The binder, a nanobody, covers one face of a helix on an anti-sigma factor antagonist from Eubacteriales, along with the loop leading into that helix and part of a nearby strand. The surface is a strip of nonpolar side chains bordered by charged and polar ones.

Target sequence: MENNTTISIAKDFTVDEVAVFRLEINKLIEKGQRNFTFDFSKCDFIDSTGLGALVAIYKKCVEKSGTIKLKALKPEVEKLFKLTRLDKVFEINP

Starting nanobody: EVQLVESGGGLVQPGGSLRLSCAASGFTSSSDFDGWFRQAPGQEREFVAAIDYSGDFTDYSDSAEGRFTISRDNAKNTVYLQMNSLKPEDTGVYFCARLEPRGGYSYRAVWGQGTQVTVSS

Predicted starting complex, target first:
């Protein structure tokens, strides 16, 4: 039975966080995790590097028939997803 | 208190190769990660490659995949980036980083000073 894995996104999600986040999620995928929820309730800021990391992980997860859901985006972060049209790519929940 | 020193940059022709080294001084934890990033003038630093402490798990940007290889030698406290098939768009300052966990997928990066890579005919 595969579990849905919830991961809390850091306060800032930028170049400092991206490399490890990508690597840690890839490790979980290699271990068989397929379904992720990224909790943005603590995330105040994400830049283009952070968004790129999410897209890269999304692509890898979908290749393995997995799912990614985002939740609790703060207004300023949600605005960035809308401006980049990533709100059309990701399932975003309250 | 970790200090990182990059070396191995230089001028190389398209199609050439370079091997970058990142020597770390100070205490190293098995929880730390290491990465290579690069920055062209007027651009933000972009991710190139990352490796975990064991060396068993690596990750690469789309532009690096298939051409660059990150590796580490823990006995020498050194991380390497082998860059093959270099292109002019690879030109930039290459930084290594030690990514120290702060909990909850929050990390503190310790950066090196950078080494210049120039790919030009």
């Amino acid at each position: 039975m595969e579990n849905n894995t919830t991961i809390s996104i850091a306060k800032d999600f930028t170049v400092d966080e991206v490399a490890v986040f990508r690597l840690e999620i890839n490790k979980l995928i290699e271990k068989g995790q397929r379904n992720f929820t990224f909790d943005f309730s603590k995330c105040d800021f994400i830049d283009s590097t952070g968004l790129g990391a999410l897209v890269a992980i999304y692509k890898k997860c979908v290749e393995k028939s997995g799912t990614i859901k985002l939740k609790a985006l703060k207004p300023e972060v949600e605005k960035l997803f809308k401006l980049t049209r990533l709100d059309k790519v990701f399932e975003i929940n309250p | 208190e970790v200090q990182l020193v990059e070396s191995g940059g230089g001028l190389v022709q398209p199609g050439g190769s370079l091997r970058l080294s990142c020597a770390a001084s100070g205490f190293t934890s098995s929880s730390d990660f290491d990465g290579w990033f690069r920055q062209a003038p007027g651009q933000e630093r972009e991710f190139v490659a990352a490796i975990d402490y064991s060396g068993d798990f690596t990750d690469y940007s789309d532009s690096a995949e298939g051409r660059f290889t990150i590796s580490r030698d823990n006995a020498k406290n050194t991380v390497y980036l082998q860059m093959n098939s270099l292109k002019p768009e690879d030109t930039g300052v290459y930084f290594c980083a030690r990514l120290e966990p702060r909990g909850g997928y929050s990390y503190r990066a310790v950066w090196g000073q950078g080494t210049q890579v120039t790919v030009s005919s």

Residues are numbered sequentially along each chain, without an antibody numbering scheme. The target's nonpolar strip runs through V15, A19, V20 and L23, with D16, E17, R22, E24, N26 and K27 alongside. All structures and binding effects here are computational predictions, and none is measured. Each variant is made from, and compared with, the parent sequence, meaning the best design up to that point.

## Variant 1: D59N

The predicted affinity of the D59N variant comes out far behind that of the parent sequence. In CDR2, D59 forms a salt bridge with target R22 and a hydrogen bond with N26. Asparagine keeps the size and can still hydrogen bond, yet the variant has no reliable modelled complex. This suggests that the negative charge matters.

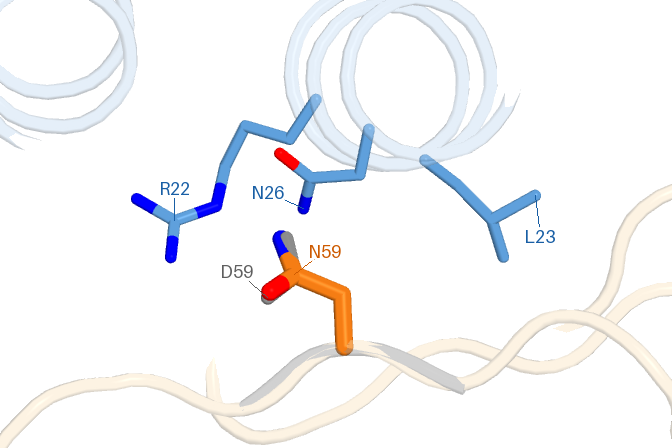
D59N overlaid on the parent pose near target R22, L23 and N26, with the old side chain in gray, the new one in orange and target residues in blue. Throughout, dashed lines are the polar contacts of just the one model drawn; a bond that most other predictions lack is treated as absent in the text.

## Variant 2: D59E

Relative to the parent sequence, D59E is predicted to bind worse. Glutamate keeps the charge but adds a methylene, and its contacts cannot be assigned with confidence. The penalty is smaller than for asparagine, so charge may count for something, while aspartate's shorter reach may be what lets it engage target R22 and N26 together.

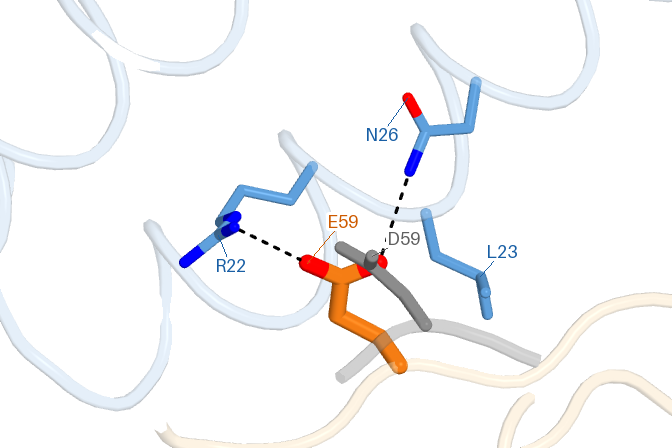
D59E beside target R22, L23 and N26.

## Variant 3: F57W

The sequence containing F57W is predicted to bind the target much more loosely. The CDR2 ring of F57 rests against target L23 and K27, whereas the tryptophan variant has no dependable placement. Both side chains are aromatic, so the likely problem is the size or shape of the indole.

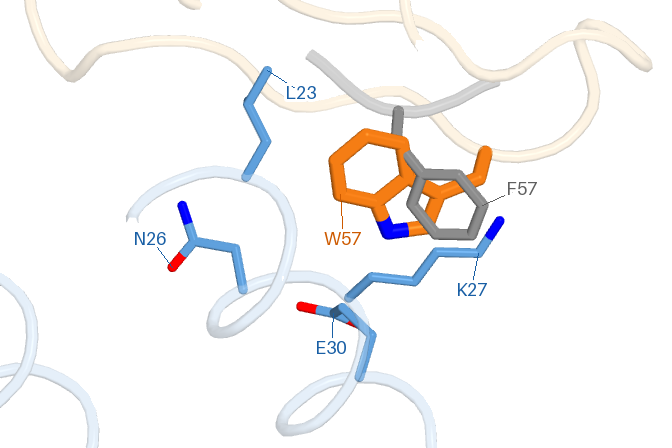
F57W with target L23, N26, K27 and E30.

## Variant 4: A50D

All told, the A50D variant is expected to bind far more weakly. A50, in CDR2, meets target A19 on the nonpolar strip. The variant's binding mode is uncertain, but a carboxylate here would plausibly have to shed water without finding a compensating partner.

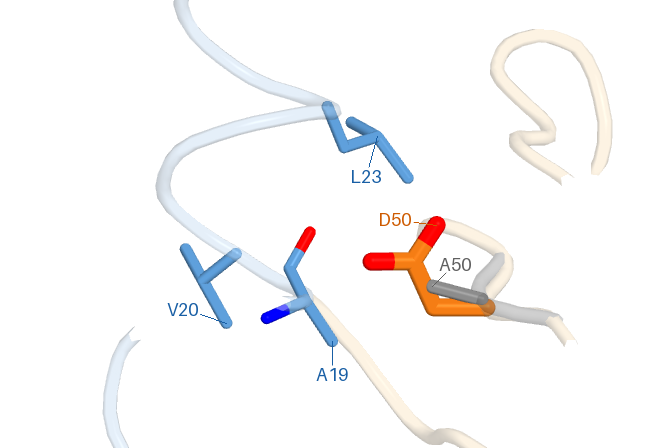
A50D superposed on the parent pose, with target A19, V20 and L23.

## Variant 5: F57E

Set against the parent sequence, F57E comes out far behind in computed affinity. It removes the ring that covers target L23 and K27, and no trustworthy arrangement emerges. Glutamate could in principle pair with the lysine, but that apparently cannot replace the nonpolar contact. F57 stays.

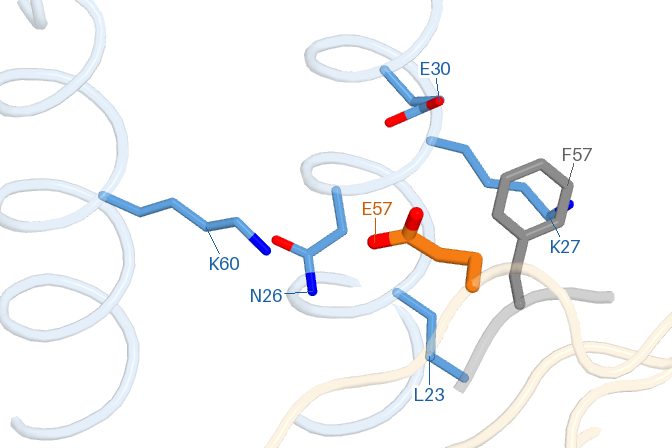
F57E among target L23, N26, K27, E30 and K60.

## Variant 6: A109S

A109S is predicted to bind worse than the parent sequence. A109, in CDR3, lies against target D16 in the loop before the helix. Serine adds only a hydroxyl, which could suit an aspartate neighbor, yet the complex becomes uncertain. The contacts do not explain this loss.

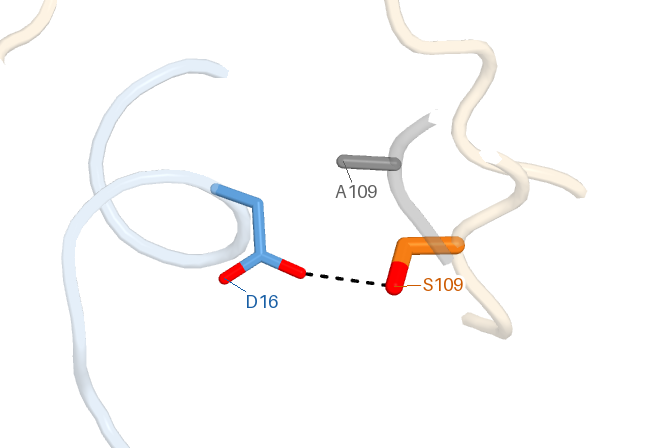
A109S next to target D16.

## Variant 7: Y107L

With Y107L, the nanobody is modelled as holding the target more loosely. Y107 in CDR3 leans on target V20, and where leucine would sit is unresolved. Leucine is also a reasonable partner for valine, so hydrophobicity alone seems insufficient, and the tyrosine's reach or flat ring may matter.

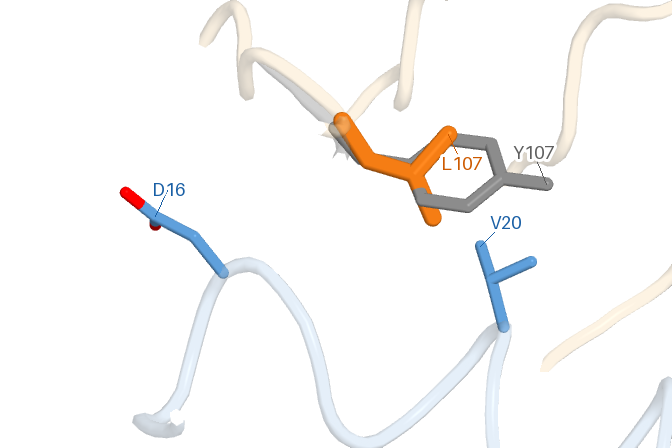
Y107L laid over the parent pose, near target D16 and V20.

## Variant 8: F33Y

Overall, the F33Y variant is predicted to bind more strongly. F33, in CDR1, contacts target V20, L23 and E24. Tyrosine keeps the ring against V20 and L23 and adds hydrogen bonds to E24 and K27. The hydroxyl probably helps because this position lies where the nonpolar strip meets its charged border. F33Y enters the parent sequence.

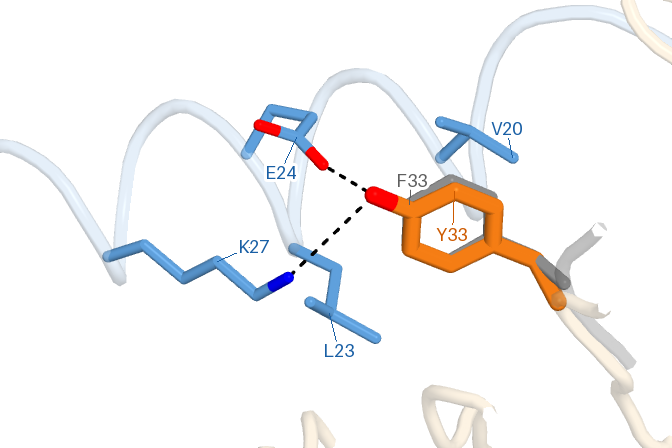
F33Y with target V20, L23, E24 and K27.

## Variant 9: D52L

The computed affinity of the D52L variant falls far behind that of the new parent sequence. D52, in CDR2, lies against target K27 and forms a salt bridge with it. Leucine cannot make that pairing, and the variant cannot be positioned reliably. Lost charge, lost polarity and the shape of leucine are all possible causes, which this replacement does not separate.

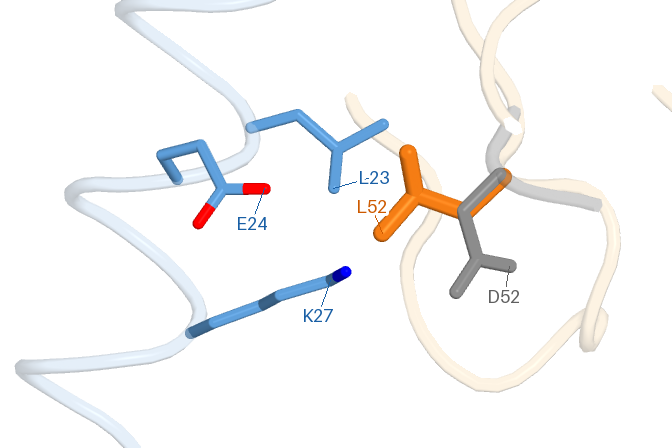
D52L overlaid on the parent pose, with target L23, E24 and K27.

## Variant 10: A50S

Compared with the parent sequence, A50S is expected to bind much worse. The alanine's contact with target A19 gives way to an ill-defined complex. Since even a small, neutral hydroxyl is costly, as aspartate is, the site appears to be tight and intolerant of polar groups.

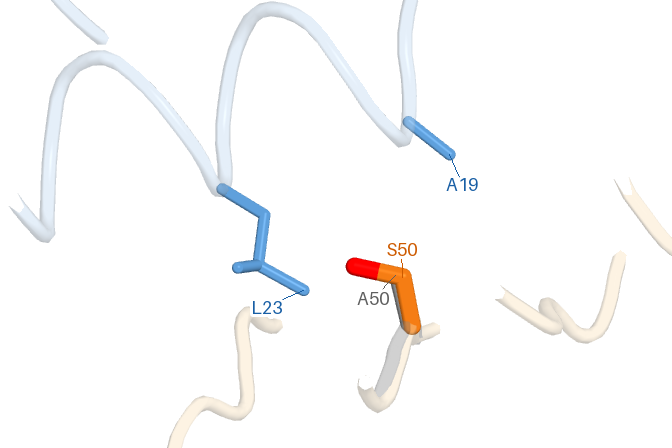
A50S placed on the parent pose, beside target A19 and L23.

## Variant 11: A109S with Y33 present

The sequence containing A109S, now alongside Y33, is predicted to bind about as tightly as the parent sequence. A109 only grazes target D16 here, while serine forms a hydrogen bond to it. That bond may do little more than replace bonds to water. The same replacement is unfavorable in variant 6, so its effect seems to depend on the rest of the binder. A109 is retained.

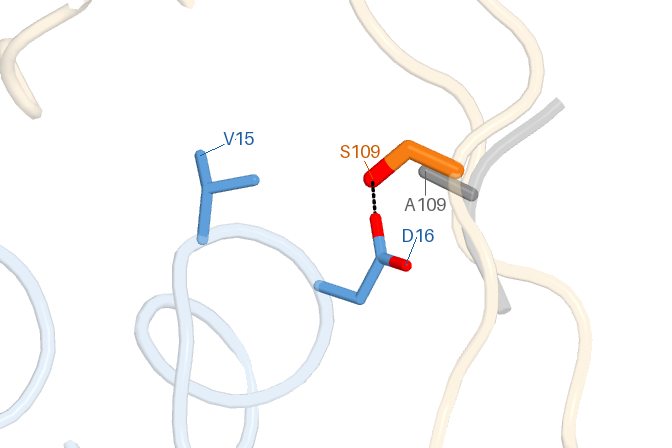
A109S with target V15 and D16.

## Variant 12: Y107K

On balance, the Y107K variant is predicted to bind more weakly. The ring on target V20 is exchanged for a flexible, charged chain whose contacts remain unclear. Lysine shows no net benefit from having target D16 nearby. Together with Y107L, this points to a preference for an aromatic side chain.

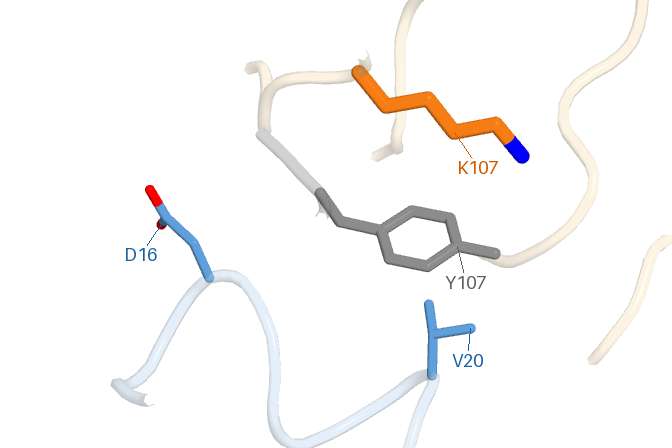
Y107K superposed on the parent pose, near target D16 and V20.

## Variant 13: D52T

In predicted affinity, D52T comes out far ahead of the parent sequence. Threonine gives up the salt bridge to target K27 and sits against L23. CDR3 contacts change too: binder Y105 moves from target I7 and E24 to S8, Y107 gains a backbone hydrogen bond to target E17, and A109 settles against target D16.

A charge at position 52 is therefore dispensable in the model. Small, partly polar threonine may fit beside L23 where the larger leucine cannot, though the gain could also come through the CDR3 shift. D52T is carried forward with F33Y.

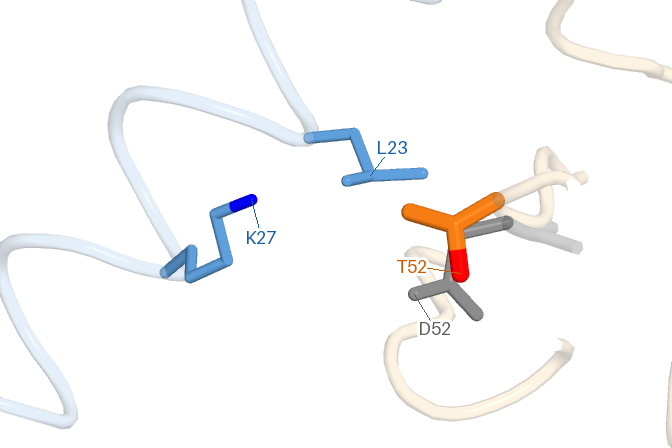
D52T beside target L23 and K27.

## Variant 14: Y105N

Relative to the updated parent sequence, Y105N is predicted to bind far worse. Y105 extends CDR3 to target S8, on the strand beside the helix. With asparagine there is no convincing bound arrangement. The shorter, polar side chain presumably cannot supply the reach and surface of the ring.

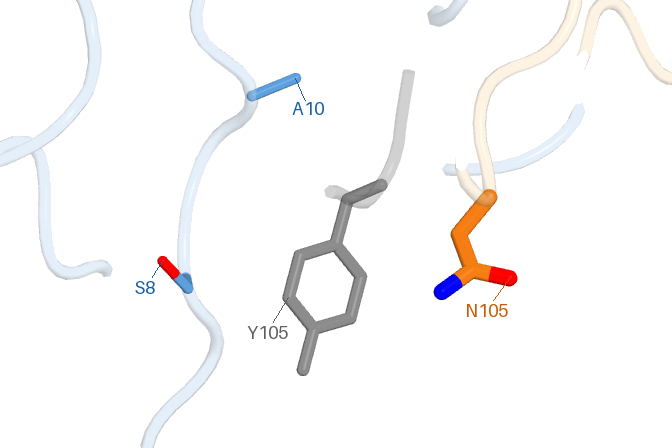
Y105N laid over the parent pose, with target S8 and A10.

## Variant 15: I51R

The sequence containing I51R is expected to bind much more loosely. I51, in CDR2, has only glancing contact with target L23, and the arginine variant's placement is uncertain. So little contact hardly explains the drop. This position usually faces the nanobody's own core, where a long, charged side chain could disturb CDR2.

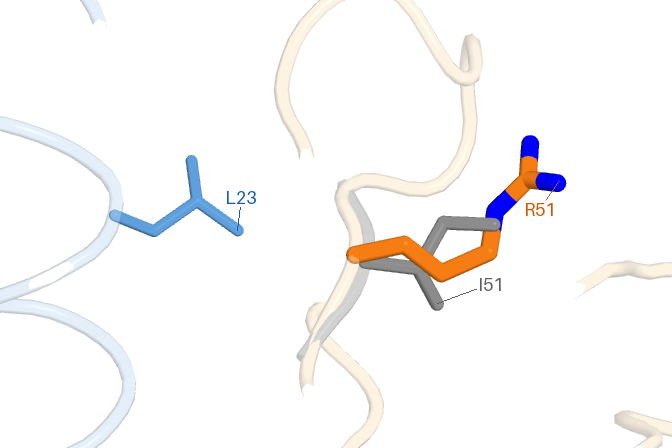
I51R overlaid on the parent pose, near target L23.

## Variant 16: Y33H

All told, the Y33H variant is computed to bind far more weakly. Histidine still touches target V20 and L23 but loses the tyrosine's contact and hydrogen bond with E24, probably because it is too short.

Elsewhere, binder R45 gains a backbone hydrogen bond to target T49, and binder A50 and L99 pick up target L23 and A19, respectively. Meanwhile, binder D59 leaves L23, Y105 leaves S8, and Y107 loses its backbone bond to E17. The new contacts evidently do not make up for those lost.

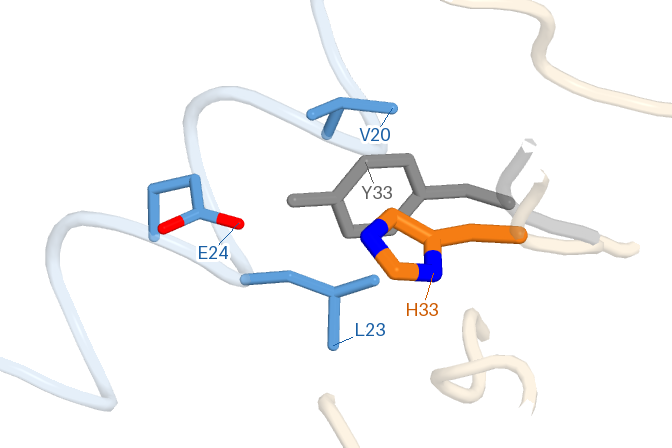
Y33H with target V20, L23 and E24.

## Variant 17: I51W

The modelled affinity of the I51W variant lands far behind that of the parent sequence. Isoleucine only brushes target L23, and tryptophan yields no interpretable interface. A large aromatic residue fares poorly, as arginine does, which fits the idea that I51 fills a restricted space supporting CDR2.

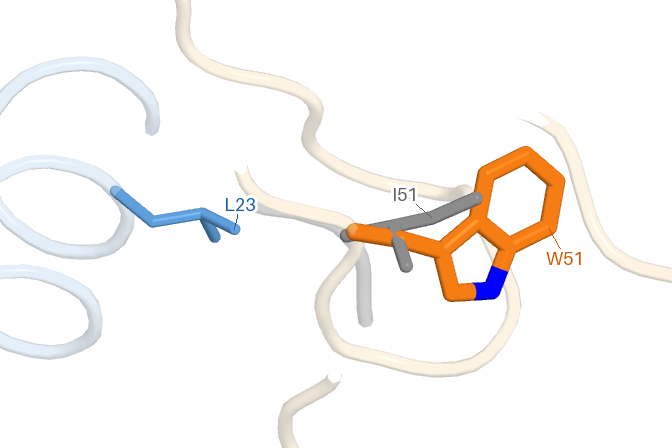
I51W placed on the parent pose, beside target L23.

## Variant 18: T58A

Relative to the parent sequence, T58A is predicted to bind better. Neither threonine nor alanine at this CDR2 position keeps a consistent contact with the target, but neighboring F57 now also reaches target N26. The benefit is probably indirect, with the smaller side chain letting this segment adjust. T58A is kept.

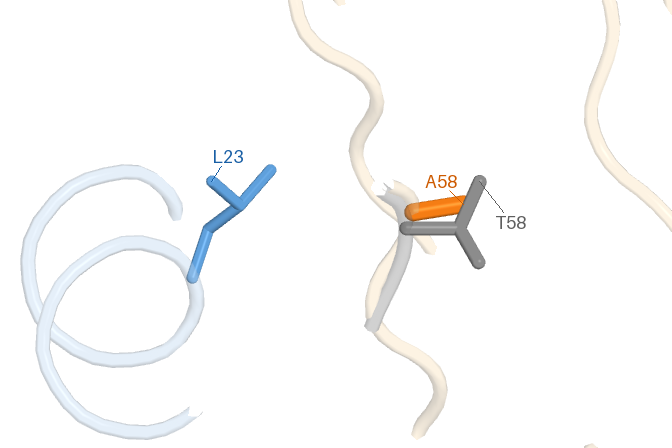
T58A shown with target L23.

## Final design

The best design is F33Y+D52T+T58A. It is predicted to bind far better than the starting nanobody, and its interface is modelled with confidence.

Final sequence: EVQLVESGGGLVQPGGSLRLSCAASGFTSSSDYDGWFRQAPGQEREFVAAITYSGDFADYSDSAEGRFTISRDNAKNTVYLQMNSLKPEDTGVYFCARLEPRGGYSYRAVWGQGTQVTVSS

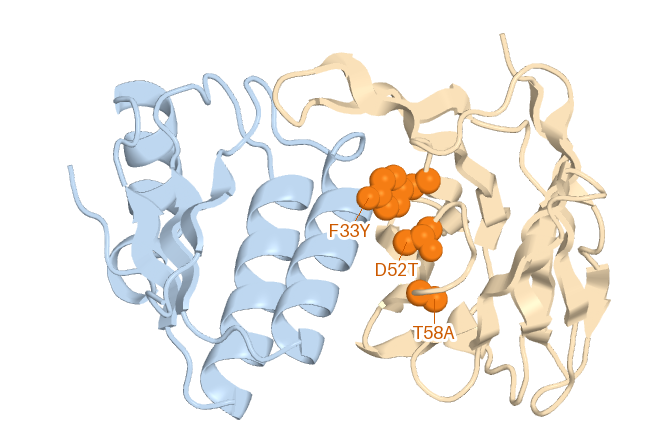
The whole final complex, with the target in pale blue, the binder in pale orange and the side chains from F33Y+D52T+T58A as orange spheres.

## What this target wants

The predictions favor a binder that covers the nonpolar strip with well-fitted aromatic and aliphatic side chains. Framework F37 and W111 cover target V15, while F37 and F47 cover A19. Binder Y33, L99 and Y107 surround target V20, and Y33, T52 and F57 meet L23. Of the residues tried, phenylalanine is preferred at 57, and tyrosine at 107 and at 105, which reaches target S8. The framework positions and L99 are untested, so their roles rest on the modelled contacts alone.

Along the polar border, geometry appears to matter as much as charge. Binder position 33 favors tyrosine, which hydrogen bonds to target E24, and position 59 favors aspartate, which engages R22 and N26. Position 52 does better with threonine against L23 than with a salt bridge to K27. Nearby, the predictions favor alanine at 50, isoleucine at 51 and alanine at 58, the last two probably for their effect on the shape of CDR2.

The changes to avoid are polar groups at 50, large side chains at 51, leucine at 52, tryptophan or glutamate at 57, a neutral or longer substitute for D59, histidine at 33, and loss of the rings at 105 and 107. An added hydrogen bond does not by itself improve predicted binding, as serine at 109 shows.